Q: How can a nanobody grip a site where charged and polar side chains lie among oily and aromatic ones? That is the problem posed by entry exclusion protein 2 from Gammaproteobacteria.

The target is: MKKNIIMIATTLMASSLMFGCAQTNTSAERNARNFIYASYDDFDPNFNTHKYNSIQLSIPFFEQFWQLGKEDREAGITQEEAQQRLRYLTSDEFLNSIPQKSKFAGKWYNESTTPKWVKAMSDAISTTYLDGYEGRN

The starting binder is: EVQLVESGGGVVQPGGSLRLSCAASGFTSRIDIMYWYRQAAGIERELIASISRGGTTTYVDSVKGRFTISRDNSENTMYLQMNSLRAEDTGLYYCAALTFPTDLPRMYWGQGTLVTVSS

This is the structural model for those sequences.
Amino acid sequence: MKKNIIMIATTLMASSLMFGCAQTNTSAERNARNFIYASYDDFDPNFNTHKYNSIQLSIPFFEQFWQLGKEDREAGITQEEAQQRLRYLTSDEFLNSIPQKSKFAGKWYNESTTPKWVKAMSDAISTTYLDGYEGRN
Amino acid sequence: EVQLVESGGGVVQPGGSLRLSCAASGFTSRIDIMYWYRQAAGIERELIASISRGGTTTYVDSVKGRFTISRDNSENTMYLQMNSLRAEDTGLYYCAALTFPTDLPRMYWGQGTLVTVSS
């Protein structure tokens, strides 16, 4: 006699989805930012005015290297082969082929190639490619 | 001989559409990434879209939702569907391709096709 306790099963489905949606930036976004800050020309009086626009314009450029790394991993490109590809992507031949423009107030401005720029671009390409190759966002 | 040949440029009214093509020939290695670049008068080229061998695409913000890049790996042809064209889309559009042959990895460039958006 007395009592049936009915335990209502509460569905907890919503909480698990929140962890999968918490990403706020990508490897390309981080490396675009790192590139712009690391390549800063000490004599550019407009850096603070245009830096966010320059970062945004650079993101699609770095996204290509993340995608290349990811697809190389999926295609079975070995670590050694990946390093050979990086050697080209960071070579003077490749880096000198990259258009060096920034946009400010609706107008394009030329930026010069310097050792600082070369190092910043090489580091950002390498990190972004390897993040894709290793499956890191 | 390696060649990239663009076609499909022309004159179009604002709000109109164009479809660009890029035919690749003479490549002995697969093409890992193909690109569309654009150059307005007096300015260096800008990247506007890319497509990987696996079909993954990237776009700059100014063309997202209006332009669609695609490629047909069996015919080594890339396309750019351009909708809702604006005056600022006027320029010379270049195809480019990145390859990793065994002896000389390279970026290859086409000659460009002119797009003019004017009323």

A: Buried polar groups need partners, and nonpolar surfaces need a close fit. The binder's CDR1 meets the target's Gln64, Leu68 and Arg85, CDR2 lies along helical Glu63, Gln67 and Glu71, and CDR3 reaches Tyr88 and Leu89. All structures and outcomes here are computed predictions, with nothing measured experimentally. Numbering is sequential along each chain and follows no antibody scheme.

Q: Where does the T56S variant stand against the starting design?

A: Far ahead in predicted binding. In CDR2, Thr56 rests against the target's Gln67. Serine keeps that contact and adds a hydrogen bond to the target's Glu71. The binder also gains a backbone hydrogen bond from Thr57 to Gln67, while its framework residues Arg45 and Trp109 settle against the target's Pro99. Losing the methyl branch may let the loop sit better. This variant becomes the reference, the best design so far, on which further substitutions are made.

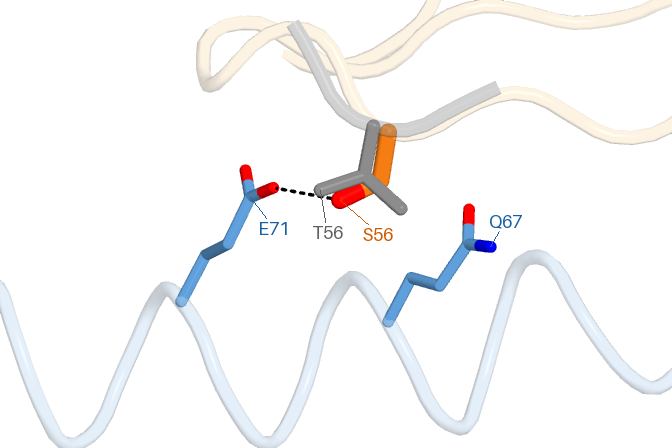
T56S with target Gln67 and Glu71, showing the old side chain in gray, the new in orange and target residues in blue. Each close-up shows one of several predicted models, with close polar atoms joined by dashes; a bond that most other predictions lack is treated as absent in the text.

Q: If we swap in S52T, does the binder hold on any differently?

A: Yes, its predicted hold is far weaker. Ser52 in CDR2 hydrogen-bonds to the target's Glu71, whereas threonine only grazes the target's Pro60 in a different pose. The hydroxyl survives, so the added methyl probably obstructs the original arrangement.

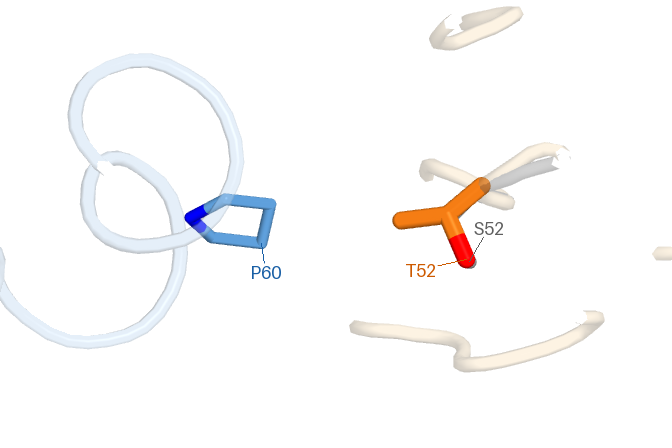
S52T with target Pro60.

Q: Suppose someone swaps in R106H. Is that an upgrade?

A: No, a large predicted downgrade. Arg106 in CDR3 only brushes the target's Tyr88 and Glu93, yet with histidine the binder cannot be placed reliably. Such light contacts do not explain the loss.

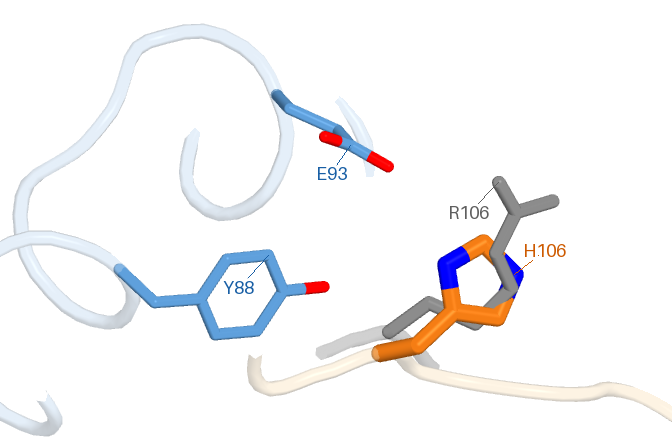
R106H with target Tyr88 and Glu93.

Q: Does Y35F hurt binding?

A: Yes, predicted binding suffers badly. Tyr35 in CDR1 lies against the target's Gln64 and hydrogen-bonds to it. Phenylalanine keeps the packing but lacks the hydroxyl for that bond. The salt bridge from binder Asp32 to target Arg85 also disappears, as do the hydrogen bonds from binder Ser56 and Thr57, suggesting that this hydroxyl helps align the wider interface.

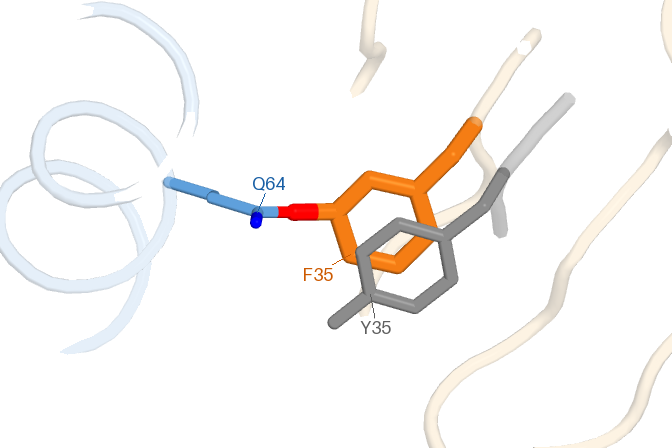
Y35F with target Gln64.

Q: Does I33Q make this a better binder?

A: No, it is modelled as a far worse one. Ile33 in CDR1 nestles against the target's Leu68, and glutamine leaves no dependable pose. A polar amide is probably a poor partner for leucine's oily surface.

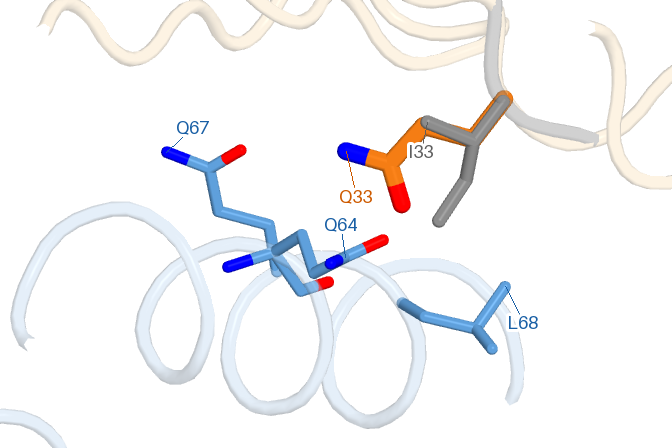
I33Q with target Gln64, Gln67 and Leu68.

Q: Is the I33V variant predicted to be the better binder?

A: No, predicted far worse, with its placement uncertain. Valine is nonpolar and branched like isoleucine but has one carbon fewer. Contact with the target's Leu68 therefore seems to require reach as well as hydrophobicity.

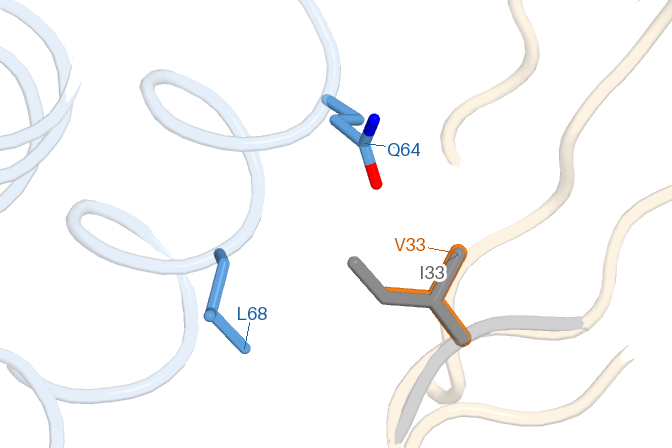
I33V with target Gln64 and Leu68.

Q: Where does M107Y stand relative to the reference?

A: Far behind, by prediction. Met107 in CDR3 makes a backbone hydrogen bond to the target's Tyr88, and the variant has no convincing pose. Tyrosine offers the same backbone groups, so its rigid ring may fail to fit where flexible methionine does.

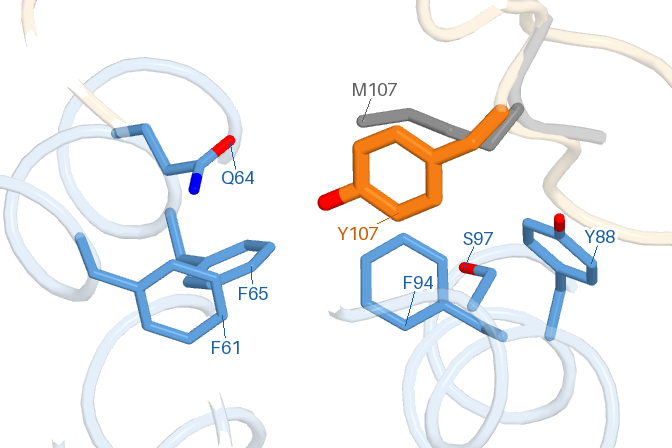
M107Y with target Phe61, Gln64, Phe65, Tyr88, Phe94 and Ser97.

Q: With T58L, does the binder hold on any differently?

A: Yes, it is expected to lose much of its hold. Thr58 in CDR2 sits against the target's Glu63, while leucine yields no trustworthy arrangement. A larger, wholly nonpolar group may be unwelcome beside that carboxylate.

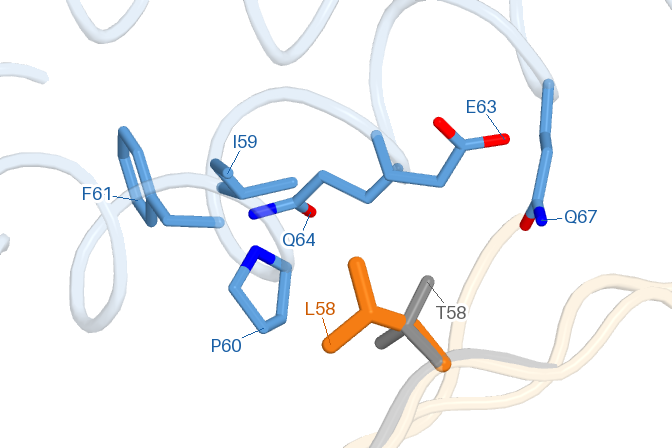
T58L with nearby target residues including Pro60, Glu63 and Gln64.

Q: Would P105A be an upgrade?

A: No, a steep downgrade in computed binding. Pro105 in CDR3 leans on the target's Tyr88, and alanine leaves the pose unresolved. Proline pairs well with aromatic rings and restrains the backbone, and either property could matter here.

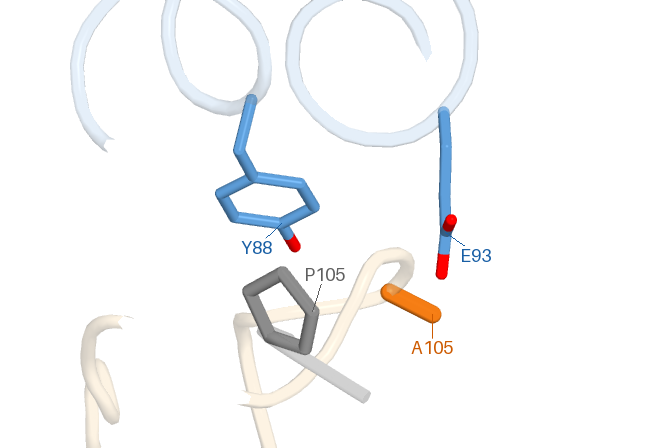
P105A with target Tyr88 and Glu93.

Q: Does P105W hurt binding?

A: Yes, severely in the prediction. The proline contact with the target's Tyr88 gives way to no reliable pose. Tryptophan offers more surface, but it may crowd the site or let the loop change shape.

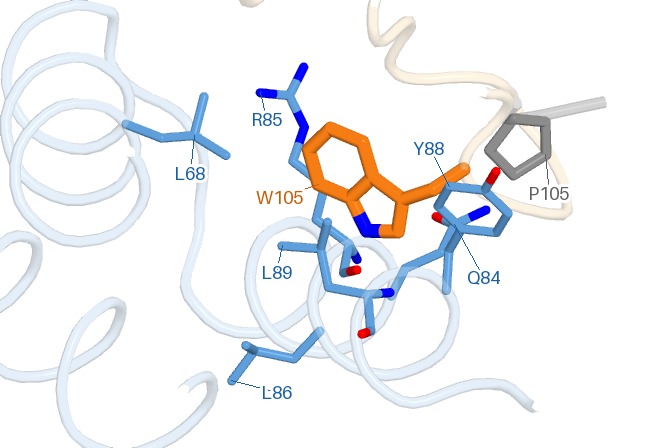
P105W with nearby target residues including Arg85, Tyr88 and Leu89.

Q: Does S56M make this a better binder?

A: Yes, it is predicted to. Ser56 touches the target's Gln67 and hydrogen-bonds to its Glu71. Methionine gives up that bond but stretches across Gln67, Lys70 and Glu71, and the binder's Arg53 gains a backbone hydrogen bond to Glu71. These polar target side chains have hydrocarbon stems, which plausibly suit a flexible nonpolar partner. The Met56 design becomes the reference.

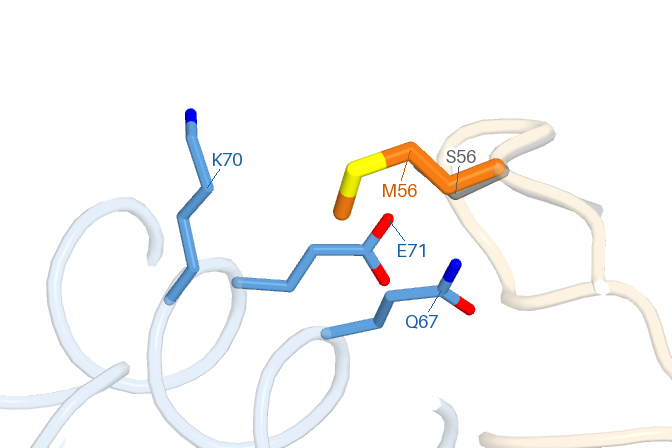
S56M with target Gln67, Lys70 and Glu71.

Q: Is the M56Y variant predicted to be the better binder?

A: No, predicted worse. Tyrosine retains contact with the target's Gln67 but loses Lys70 and Glu71, and the backbone hydrogen bonds from binder Arg53 and Thr57 vanish. A flat ring apparently follows this surface less well than methionine, which stays.

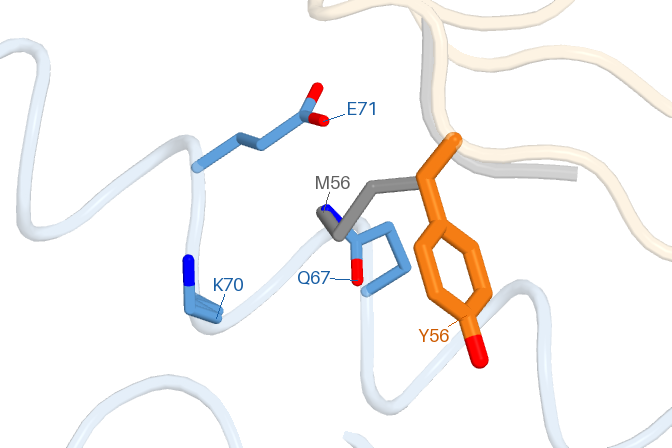
M56Y with target Gln67, Lys70 and Glu71.

Q: Where does M107R stand against the reference?

A: Far behind in modelled binding. Methionine's backbone bond to the target's Tyr88 is replaced by an uncertain placement. Charge may be costly near that aromatic ring, but uncharged tyrosine also fares badly at this binder position, so shape probably counts too.

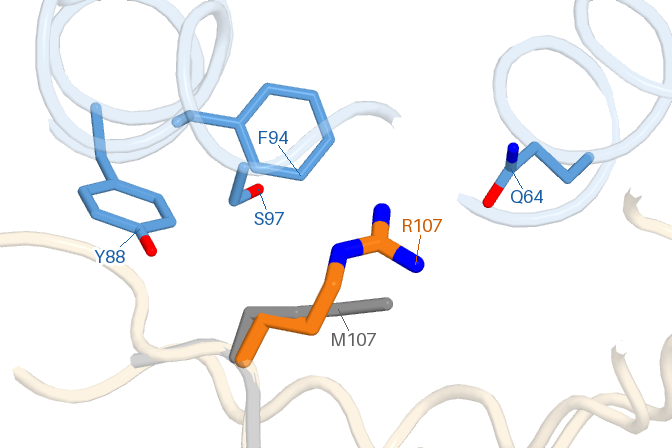
M107R with target Gln64, Tyr88, Phe94 and Ser97.

Q: If we swap in S50H, does the hold change?

A: Yes, the predicted hold weakens greatly. Ser50 in CDR2 makes only glancing contact with the target's Gln64, and histidine gives no credible pose. There may be too little room for a ring.

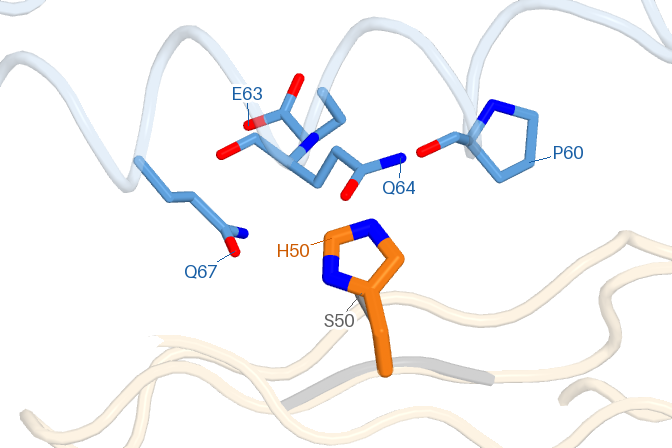
S50H with target Pro60, Glu63, Gln64 and Gln67.

Q: Suppose someone swaps in P105V. Is that an upgrade?

A: No, a major predicted downgrade. Valine is close to proline in size, yet no dependable pose replaces the packing against the target's Tyr88. Together with alanine and tryptophan, this points to a need for proline's ring or backbone constraint.

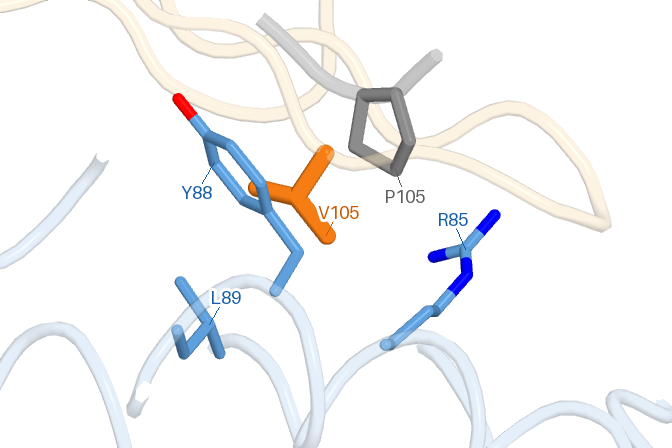
P105V with target Arg85, Tyr88 and Leu89.

Q: Does S52Y hurt binding?

A: Yes, computed binding falls sharply. Serine hydrogen-bonds to the target's Glu71, whereas tyrosine leaves the binder's position in doubt. Like threonine, it has a hydroxyl but adds bulk, which suggests that space is tight.

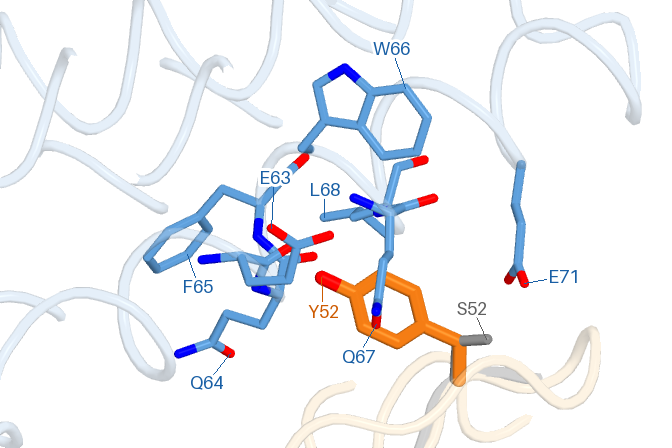
S52Y with nearby target residues including Gln67, Leu68 and Glu71.

Q: Which design comes out best overall?

A: The one reached through T56S and then S56M. It differs from the start only by T56M and is predicted to bind far better.

Its sequence is: EVQLVESGGGVVQPGGSLRLSCAASGFTSRIDIMYWYRQAAGIERELIASISRGGMTTYVDSVKGRFTISRDNSENTMYLQMNSLRAEDTGLYYCAALTFPTDLPRMYWGQGTLVTVSS

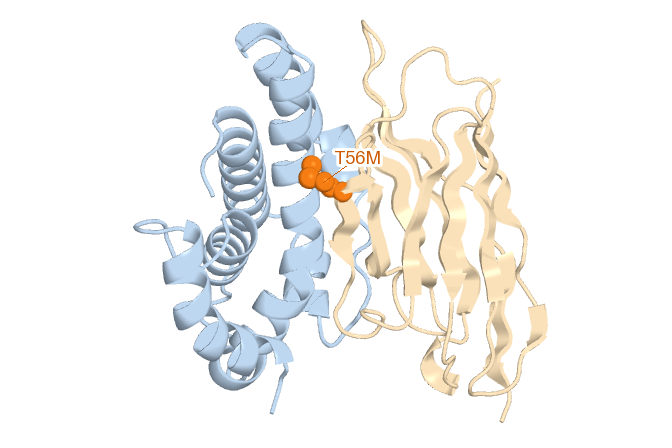
The final complex, with the target pale blue, the binder pale orange and the T56M side chain as orange spheres.

Q: What does this target want from a binder?

A: Along the target's Gln67, Lys70 and Glu71, the predictions favor a flexible, unbranched side chain at binder position 56, with methionine the best of those tried, and a small Ser52 to bond with Glu71. In CDR1 they favor Tyr35, with its hydroxyl, for the target's Gln64, and Ile33 for its Leu68. Around the target's Tyr88, they favor rigid Pro105 and pliable Met107.

The binder's Phe100 also covers the target's Leu68, Arg85, Tyr88 and Leu89, its Asp32 pairs with Arg85, and its framework meets the target's Pro99, although no variant tests those positions.

The predictions argue against adding bulk at binder positions 50, 52 and 58, shortening Ile33 or making it polar, and putting tyrosine at 56 or 107. They also favor keeping Arg106, so light contact alone does not mean a position is free to change.